# Minibinder design against an Algimonas response regulator

The target is a response regulator from Algimonas, or possibly one domain of it.

Target sequence: MARVWSPLATGDIIMTEDAADLGNKRIRVLVVEDEPLIAFDLISEIESGNHDVVGQCATAAKAISLAETLKPDIIVMDIGLMGQADGLDAAREIRTRFGIGCIFVSATLDRVAPEQWHEIDPVALIRKPYRDDALDKAISRAVTG

The site lay mainly along the target helix from Pro36 to Ser48, where hydrophobic Leu37, Phe40 and Ile43 sat among acidic Asp41, Glu45 and Glu47. Nearby loops and a strand bearing Gln56 completed it.

The starting binder had 67 residues and faced the site with two helices: MSPREKKRIRRRERKRLRAELEELHEELKRANGGELSPEGKQAFLEFYFAVQRGMPAVLDRIFAALD

The predicted pose of the binder on its target:
Amino acid sequence: MARVWSPLATGDIIMTEDAADLGNKRIRVLVVEDEPLIAFDLISEIESGNHDVVGQCATAAKAISLAETLKPDIIVMDIGLMGQADGLDAAREIRTRFGIGCIFVSATLDRVAPEQWHEIDPVALIRKPYRDDALDKAISRAVTG
Amino acid sequence: MSPREKKRIRRRERKRLRAELEELHEELKRANGGELSPEGKQAFLEFYFAVQRGMPAVLDRIFAALD
Repeated sequence: MARVWSPLATGDIIMTEDAADLGNKRIRVLVVEDEPLIAFDLISEIESGNHDVVGQCATAAKAISLAETLKPDIIVMDIGLMGQADGLDAAREIRTRFGIGCIFVSATLDRVAPEQWHEIDPVALIRKPYRDDALDKAISRAVTG
Repeated sequence: MSPREKKRIRRRERKRLRAELEELHEELKRANGGELSPEGKQAFLEFYFAVQRGMPAVLDRIFAALD
């Protein structure tokens, strides 16, 4: 299946039968964010959408380790300027080794070359600030793969 | 208890936990003399993640008992 990739267009692309079929299933989410209050707010938002945050970590290395042990359905990675390269590398490794996709949340998505996004094959790219339901919609679509 | 009241209580308690998280984080940084190490940040986040998940589960059980 061809994917349509765009930093501004990917937030609301898919409403499929597969997404509707999985509306009864709670999606297991790993959150990667090193700022405590940002992590708190992100976890609260995801669980308000009736999904399960099964783990949280502050570093790219820990994200790889937890992806292996927890086997989440999806990873939400809030990459900032300081950790962007490491987060991209981790997402690539997690996709390659475990088949788990990442949703990236960032104010600086345009600082990553399109070629790098191609290699990572993200589930979604969400620019901060985003609409209240953008993250929930992206998570719900993640299981369509 | 109505779904609206349950939602209001969950939001109030989440707000209180958020404020306590912020206060504790600042106190730990002051005691440390600066930013926590990456290991310290990870440990703090793991602790608070456990607390953040536990409160809604307890509230849900309390609400079920009141219905």

All structures and binding effects here were computed, so they are plausible estimates and not measurements. Each variant was made from the parent sequence, the best design up to that point, and compared with it. Replaced residues always belong to the binder.

## Leu21Tyr and Gln42Tyr

According to the prediction, the Leu21Tyr and Gln42Tyr variant bound less well than the parent. Leu21, in helix 1, had rested against target Pro36, Leu37 and Phe40, while Gln42, in helix 2, had hydrogen-bonded to the backbone of target Ala58. The variant had no reliable placement, perhaps because one or both rings were too bulky.

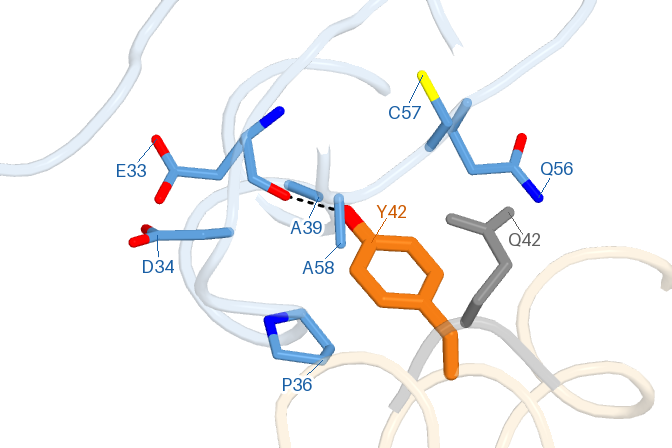
Gln42Tyr near target Gln56, Cys57 and Ala58, with the old side chain gray, the new one orange and target residues blue. Here and below, any dashes link polar atoms that lie close in one sampled model; a bond that most other predictions lack is treated as absent in the text.

## Glu22Asp and Tyr48Asp

Binding was evaluated for Glu22Asp with Tyr48Asp, which was predicted to hurt it greatly. Glu22 had lain against target Leu37, and Tyr48 had grazed target Phe40. No dependable complex emerged. Short, charged aspartates probably suited this hydrophobic patch poorly.

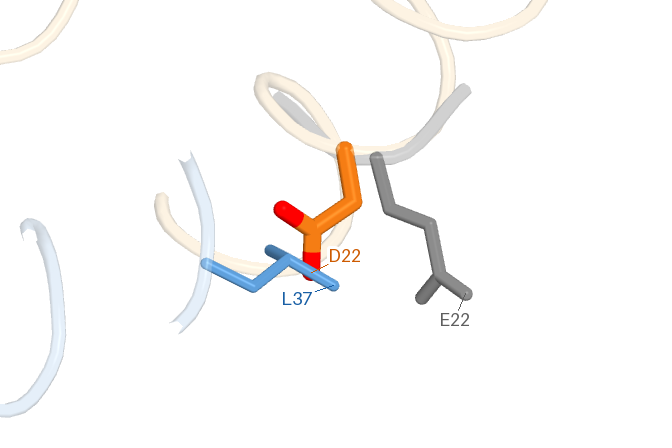
Glu22Asp beside target Leu37.

## Gln42Met

Given Gln42Met, the binder was expected to bind much more weakly. Methionine cannot reproduce the glutamine amide's hydrogen bond to the backbone of target Ala58. That loss may explain why the binding mode became uncertain.

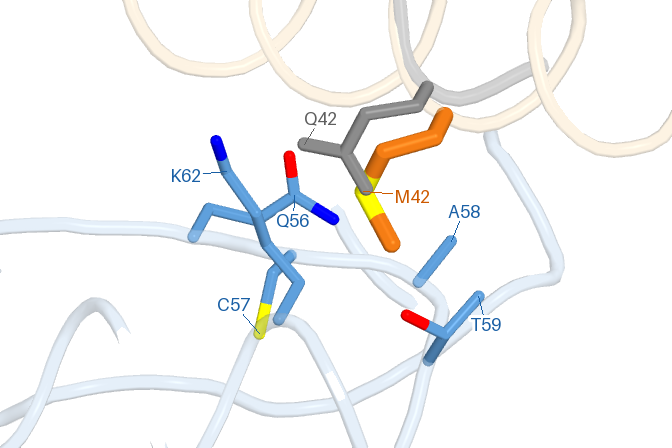
Gln42Met near target Gln56, Cys57 and Ala58.

## Arg18Leu and Leu21Asn

The prediction put the Arg18Leu and Leu21Asn variant far below the parent. Arg18, in helix 1, had stretched across target Leu37 and Phe40 and formed a salt bridge with target Asp41. The pair removed that charge and made a neighboring hydrophobic contact polar. Either could account for the lack of a settled pose.

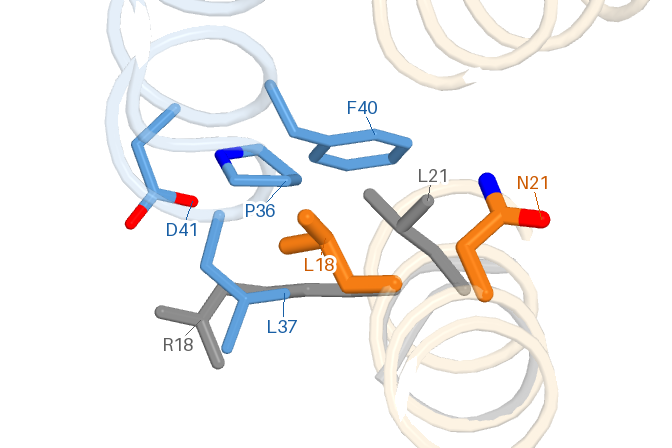
Arg18Leu and Leu21Asn by target Pro36, Leu37, Phe40 and Asp41.

## Phe49Tyr and Gln52Arg

Phe49Tyr and Gln52Arg, both in helix 2, were together computed to be very damaging to binding. Phe49 had covered target Ile43 and the stretch from Val53 to Gln56, and Gln52 had hydrogen-bonded to target Ser44 and the Phe40 backbone. The variant could not be placed reliably, possibly because the larger, more polar side chains did not fit.

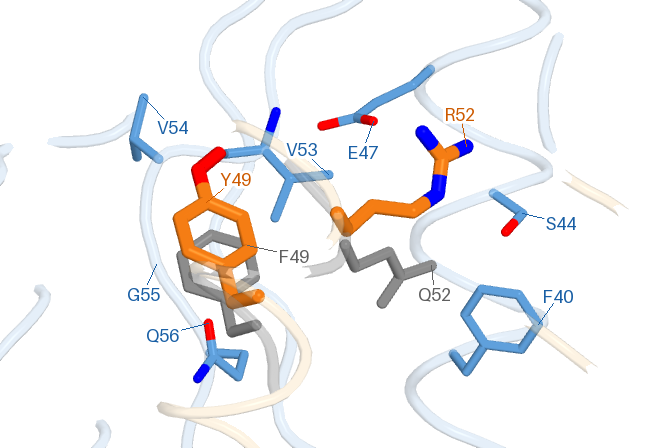
Phe49Tyr and Gln52Arg near target Phe40, Ser44, Glu47 and Val53.

## Phe49Leu

With Phe49Leu, the binder was expected to bind far better, and this variant became the parent sequence. The pose shifted, with leucine settling on target Phe40 and Ile43, away from the stretch that phenylalanine had touched. Binder Lys41 reached target Pro36, binder Gln42 hydrogen-bonded to target Gln56, and binder Leu45 met target Ala39. A few contacts were lost, including binder Arg14 with target Phe40. The smaller side chain probably let helix 2 seat better against the target helix.

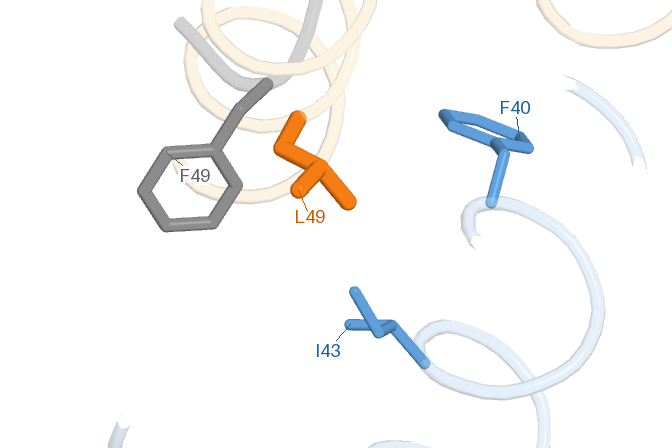
Phe49Leu with target Phe40 and Ile43.

## Leu45Asp

According to the prediction, Leu45Asp bound far worse than the new parent. Leu45 had nestled against target Ala39, Phe40 and Gln56. Burying a carboxylate in that largely nonpolar spot would be costly, which may be why no convincing pose was found.

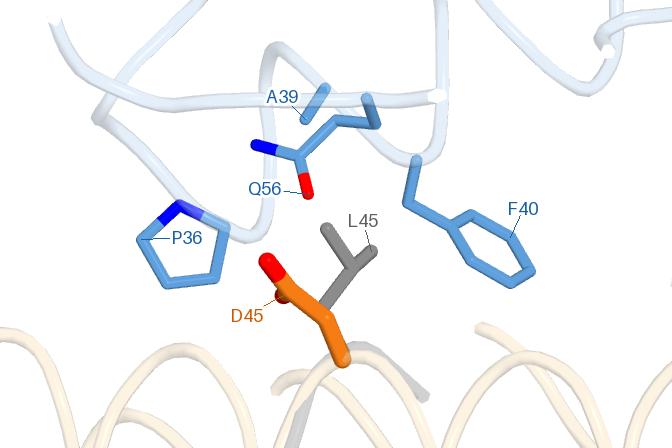
Leu45Asp among target Pro36, Ala39, Phe40 and Gln56.

## Arg53Glu

Evaluation of Arg53Glu predicted a large loss of binding. Arg53, in helix 2, had formed a salt bridge with target Glu47. Reversing the charge presumably turned attraction into repulsion, and the binder no longer had a well-defined position.

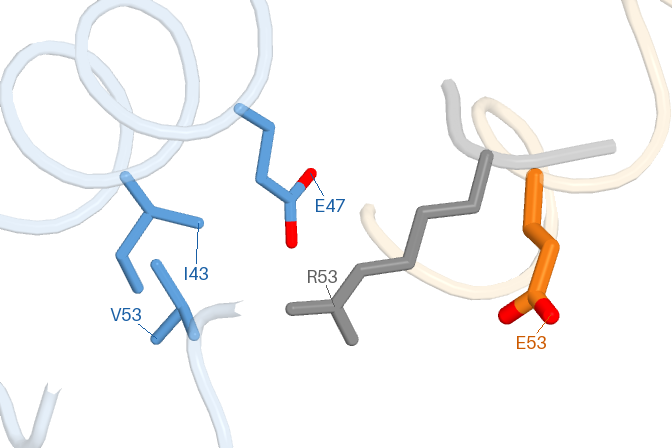
Arg53Glu near target Ile43 and Glu47.

## Glu46Gln and Tyr48Ala

Given Glu46Gln and Tyr48Ala, the binder was expected to bind much more strongly, and both replacements were carried forward. Position 46 had no stable target contact before or after, and alanine touched target Phe40 as tyrosine had. Binder Phe44 gained a contact with target Leu37, while binder Leu21 lost one. Less bulk beside Phe40 or less negative charge near an acidic target could have helped, but the two effects were not separated.

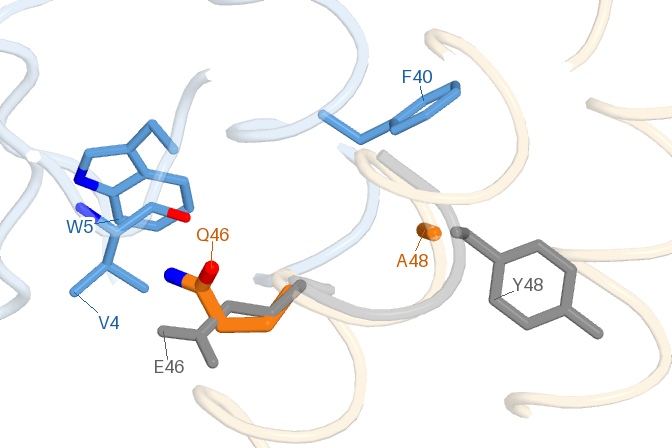
Tyr48Ala and Glu46Gln with target Val4, Trp5 and Phe40.

## Pro38Arg and Gln52Tyr

The Pro38Arg and Gln52Tyr variant was predicted to bind worse than the parent. Pro38 had made no lasting contact, and arginine only brushed target Thr59. Tyr52 kept glutamine's contact with target Phe40, lay against target Ser44 and hydrogen-bonded to that serine's backbone. The pose shifted, but these contacts did not explain the decline.

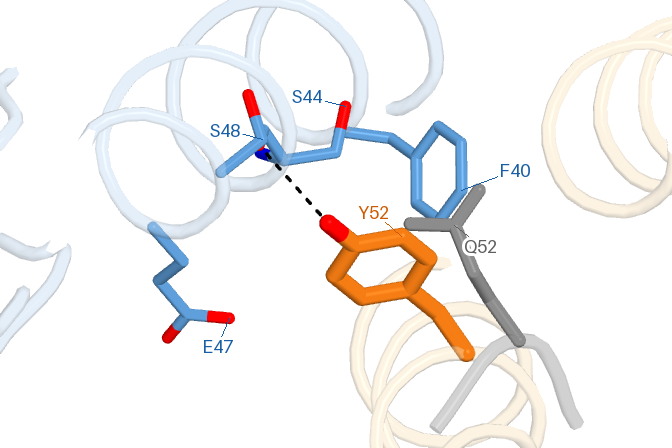
Gln52Tyr near target Phe40, Ser44 and Glu47.

## Arg18Leu and Leu49Phe

Arg18Leu with Leu49Phe was computed to hurt binding severely, and gave no trustworthy pose. The pair removed the salt bridge to target Asp41 and restored the ring whose replacement had helped earlier. Both plausibly contributed.

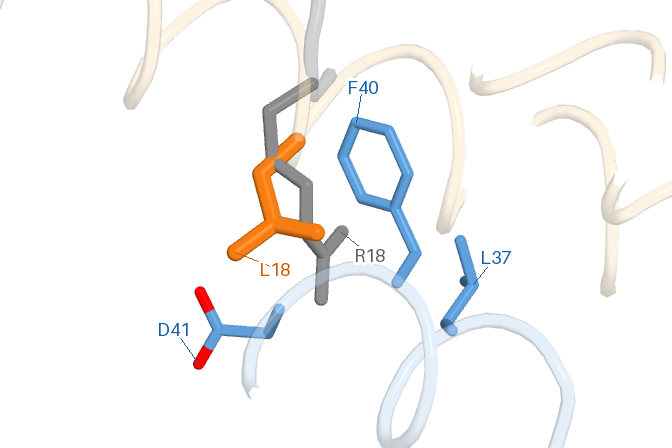
Arg18Leu by target Leu37, Phe40 and Asp41.

## Arg12Glu

With Arg12Glu, the binder was expected to bind about as well as before, and the parent was retained. Neither side chain at this helix 1 position made steady contact with the target, which probably made the charge reversal tolerable.

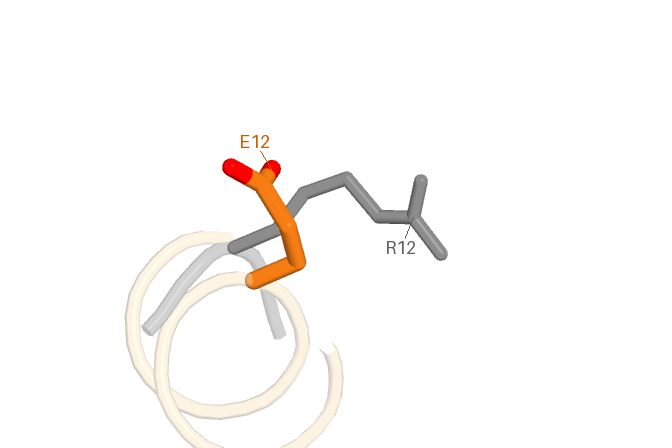
Arg12Glu, with no target residue close enough to draw.

## Glu35Thr and Leu49Tyr

According to the prediction, the Glu35Thr and Leu49Tyr variant bound far worse. Threonine in the binder's loop removed a like-charge pairing with the target's own Glu35. Tyr49 kept contact with target Ile43 and hydrogen-bonded to target Glu47, but left target Phe40 as the pose shifted. A ring at 49 may again have disturbed the seating of helix 2, though the loop change was not tested separately.

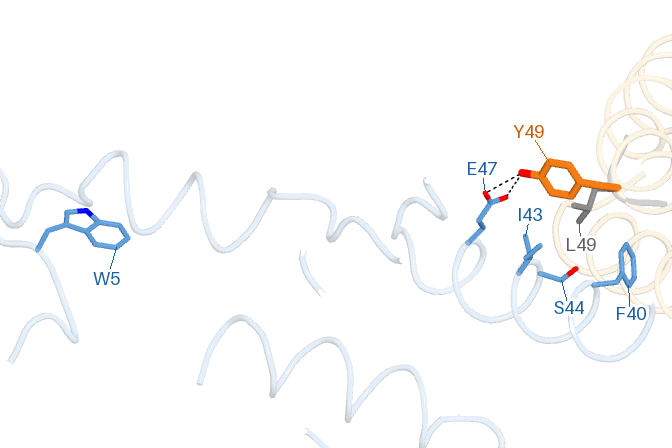
Leu49Tyr near target Phe40, Ile43 and Glu47.

## Arg18Lys and Arg53Tyr

Binding was evaluated for Arg18Lys with Arg53Tyr, which was predicted to weaken it sharply. Lysine preserved the salt bridge to target Asp41 and the contact with target Phe40, but lost target Leu37. Tyr53 traded the salt bridge with target Glu47 for a hydrogen bond and lost contact with target Trp5. Each seemed only a partial substitute for arginine.

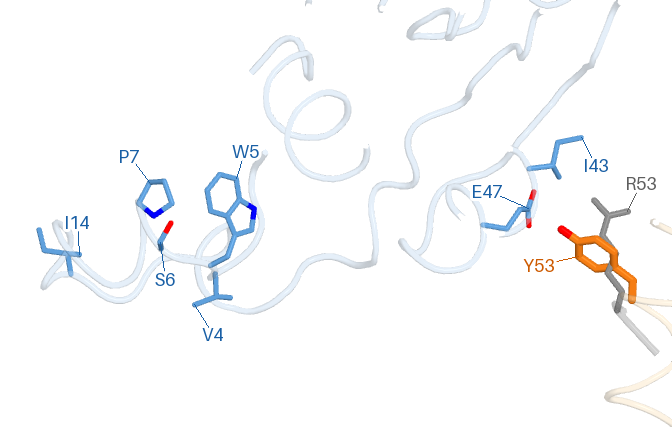
Arg53Tyr near target Trp5, Ile43 and Glu47.

## Arg18Asp and His25Tyr

Given Arg18Asp and His25Tyr, the binder was expected to bind much less well. Asp18 only grazed target Phe40, and the salt bridge to target Asp41 was gone. Tyr25, in helix 1, touched target Pro36 and Leu37 as histidine had, but the pose moved and binder Phe44 lost target Pro36. The contacts pointed more toward position 18, without isolating it.

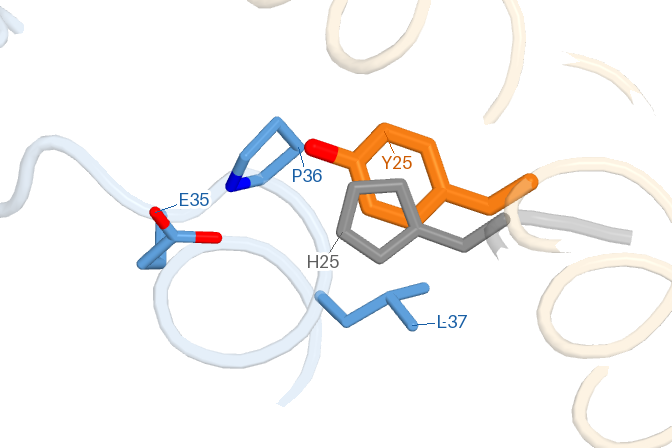
His25Tyr by target Glu35, Pro36 and Leu37.

## Arg14Asn and His25Val

The prediction placed the Arg14Asn and His25Val variant below the parent. Arg14 had only skimmed target Ser48, whereas His25 had covered target Pro36 and Leu37. Neither new residue made steady contact, and binder Phe44 lost target Leu37. Valine was probably too short to cover this end of the site.

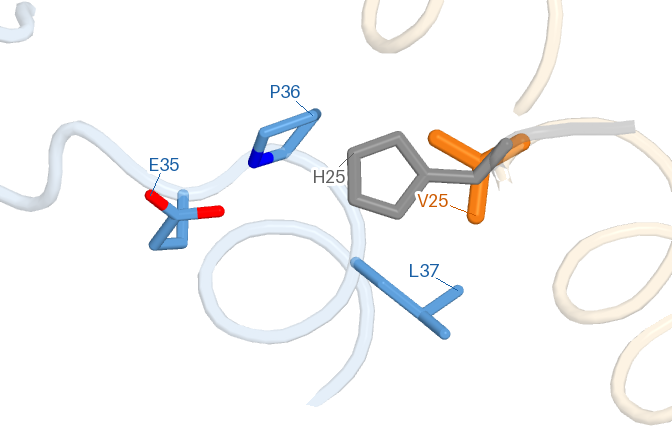
His25Val by target Glu35, Pro36 and Leu37.

## Arg18Phe and Leu45Phe

Arg18Phe with Leu45Phe was computed to cause a steep drop in binding, with no reliable pose. Phenylalanine at 18 could not form the salt bridge to target Asp41. At 45, it may have crowded the space leucine had filled against target Ala39, Phe40 and Gln56.

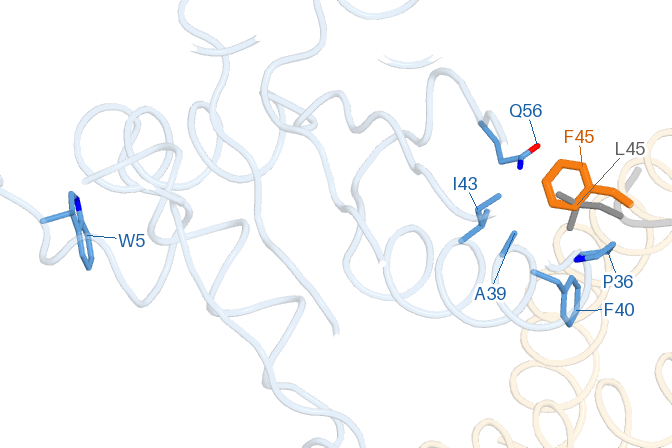
Leu45Phe among target Ala39, Phe40, Ile43 and Gln56.

## Gln52Tyr and Pro56Asn

With Gln52Tyr and Pro56Asn, the binder was expected to bind better, and both replacements were kept. Tyr52 again lay against target Phe40 and Ser44 and hydrogen-bonded to the serine's backbone. Position 56 had no stable target contact either way, though removing proline may have relaxed helix 2. The same tyrosine had fared worse alongside Pro38Arg, so the partner replacement mattered and tyrosine's own contribution remained uncertain.

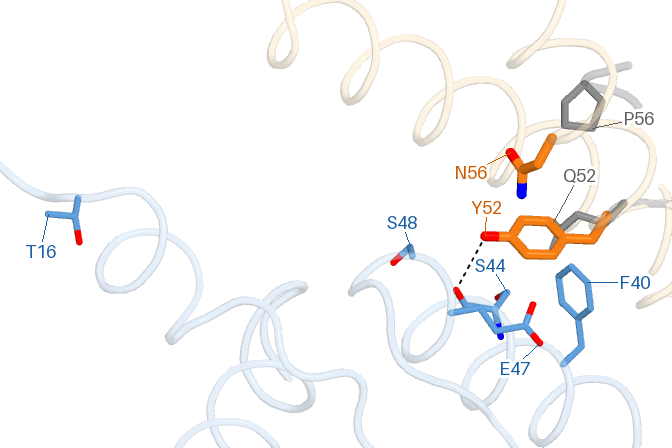
Gln52Tyr and Pro56Asn with target Thr16, Phe40, Ser44 and Glu47.

## Final design

The best design carried Glu46Gln, Tyr48Ala, Phe49Leu, Gln52Tyr and Pro56Asn, all in helix 2. It had a confidently modelled interface and was predicted to bind far better than the starting binder.

Final sequence: MSPREKKRIRRRERKRLRAELEELHEELKRANGGELSPEGKQAFLQFALAVYRGMNAVLDRIFAALD

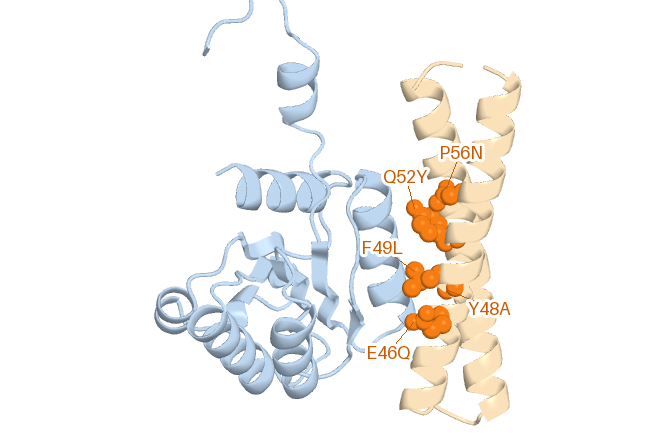
The final complex, with the target pale blue, the binder pale orange and side chains that differ from the start as orange spheres.

## What the predictions favored

The predictions favored a hydrophobic center around target Phe40, formed by binder Leu21, Leu45, Ala48, Leu49 and Tyr52. Leucine was preferred to phenylalanine at 49 and to aspartate at 45. Ala48 and Tyr52 each arrived with a second replacement, so their support was less direct. Binder His25 and Phe44 covered target Pro36 and Leu37.

Around that center, the predictions favored positive side chains facing target acids: binder Arg18 with target Asp41, and binder Arg53 with target Glu47. Every variant replacing Arg18 was predicted to bind far worse, even with lysine, although each also carried another change. Binder Lys41 added a salt bridge to target Glu35, and position 42 appeared to need a hydrogen-bonding side chain such as glutamine.

The predictions argued against acids at binder positions 18, 45 and 53, aromatic rings at 45 and 49, and a short side chain at 25, with several of these inferred from paired replacements. A charge reversal was tolerated at position 12, away from the interface.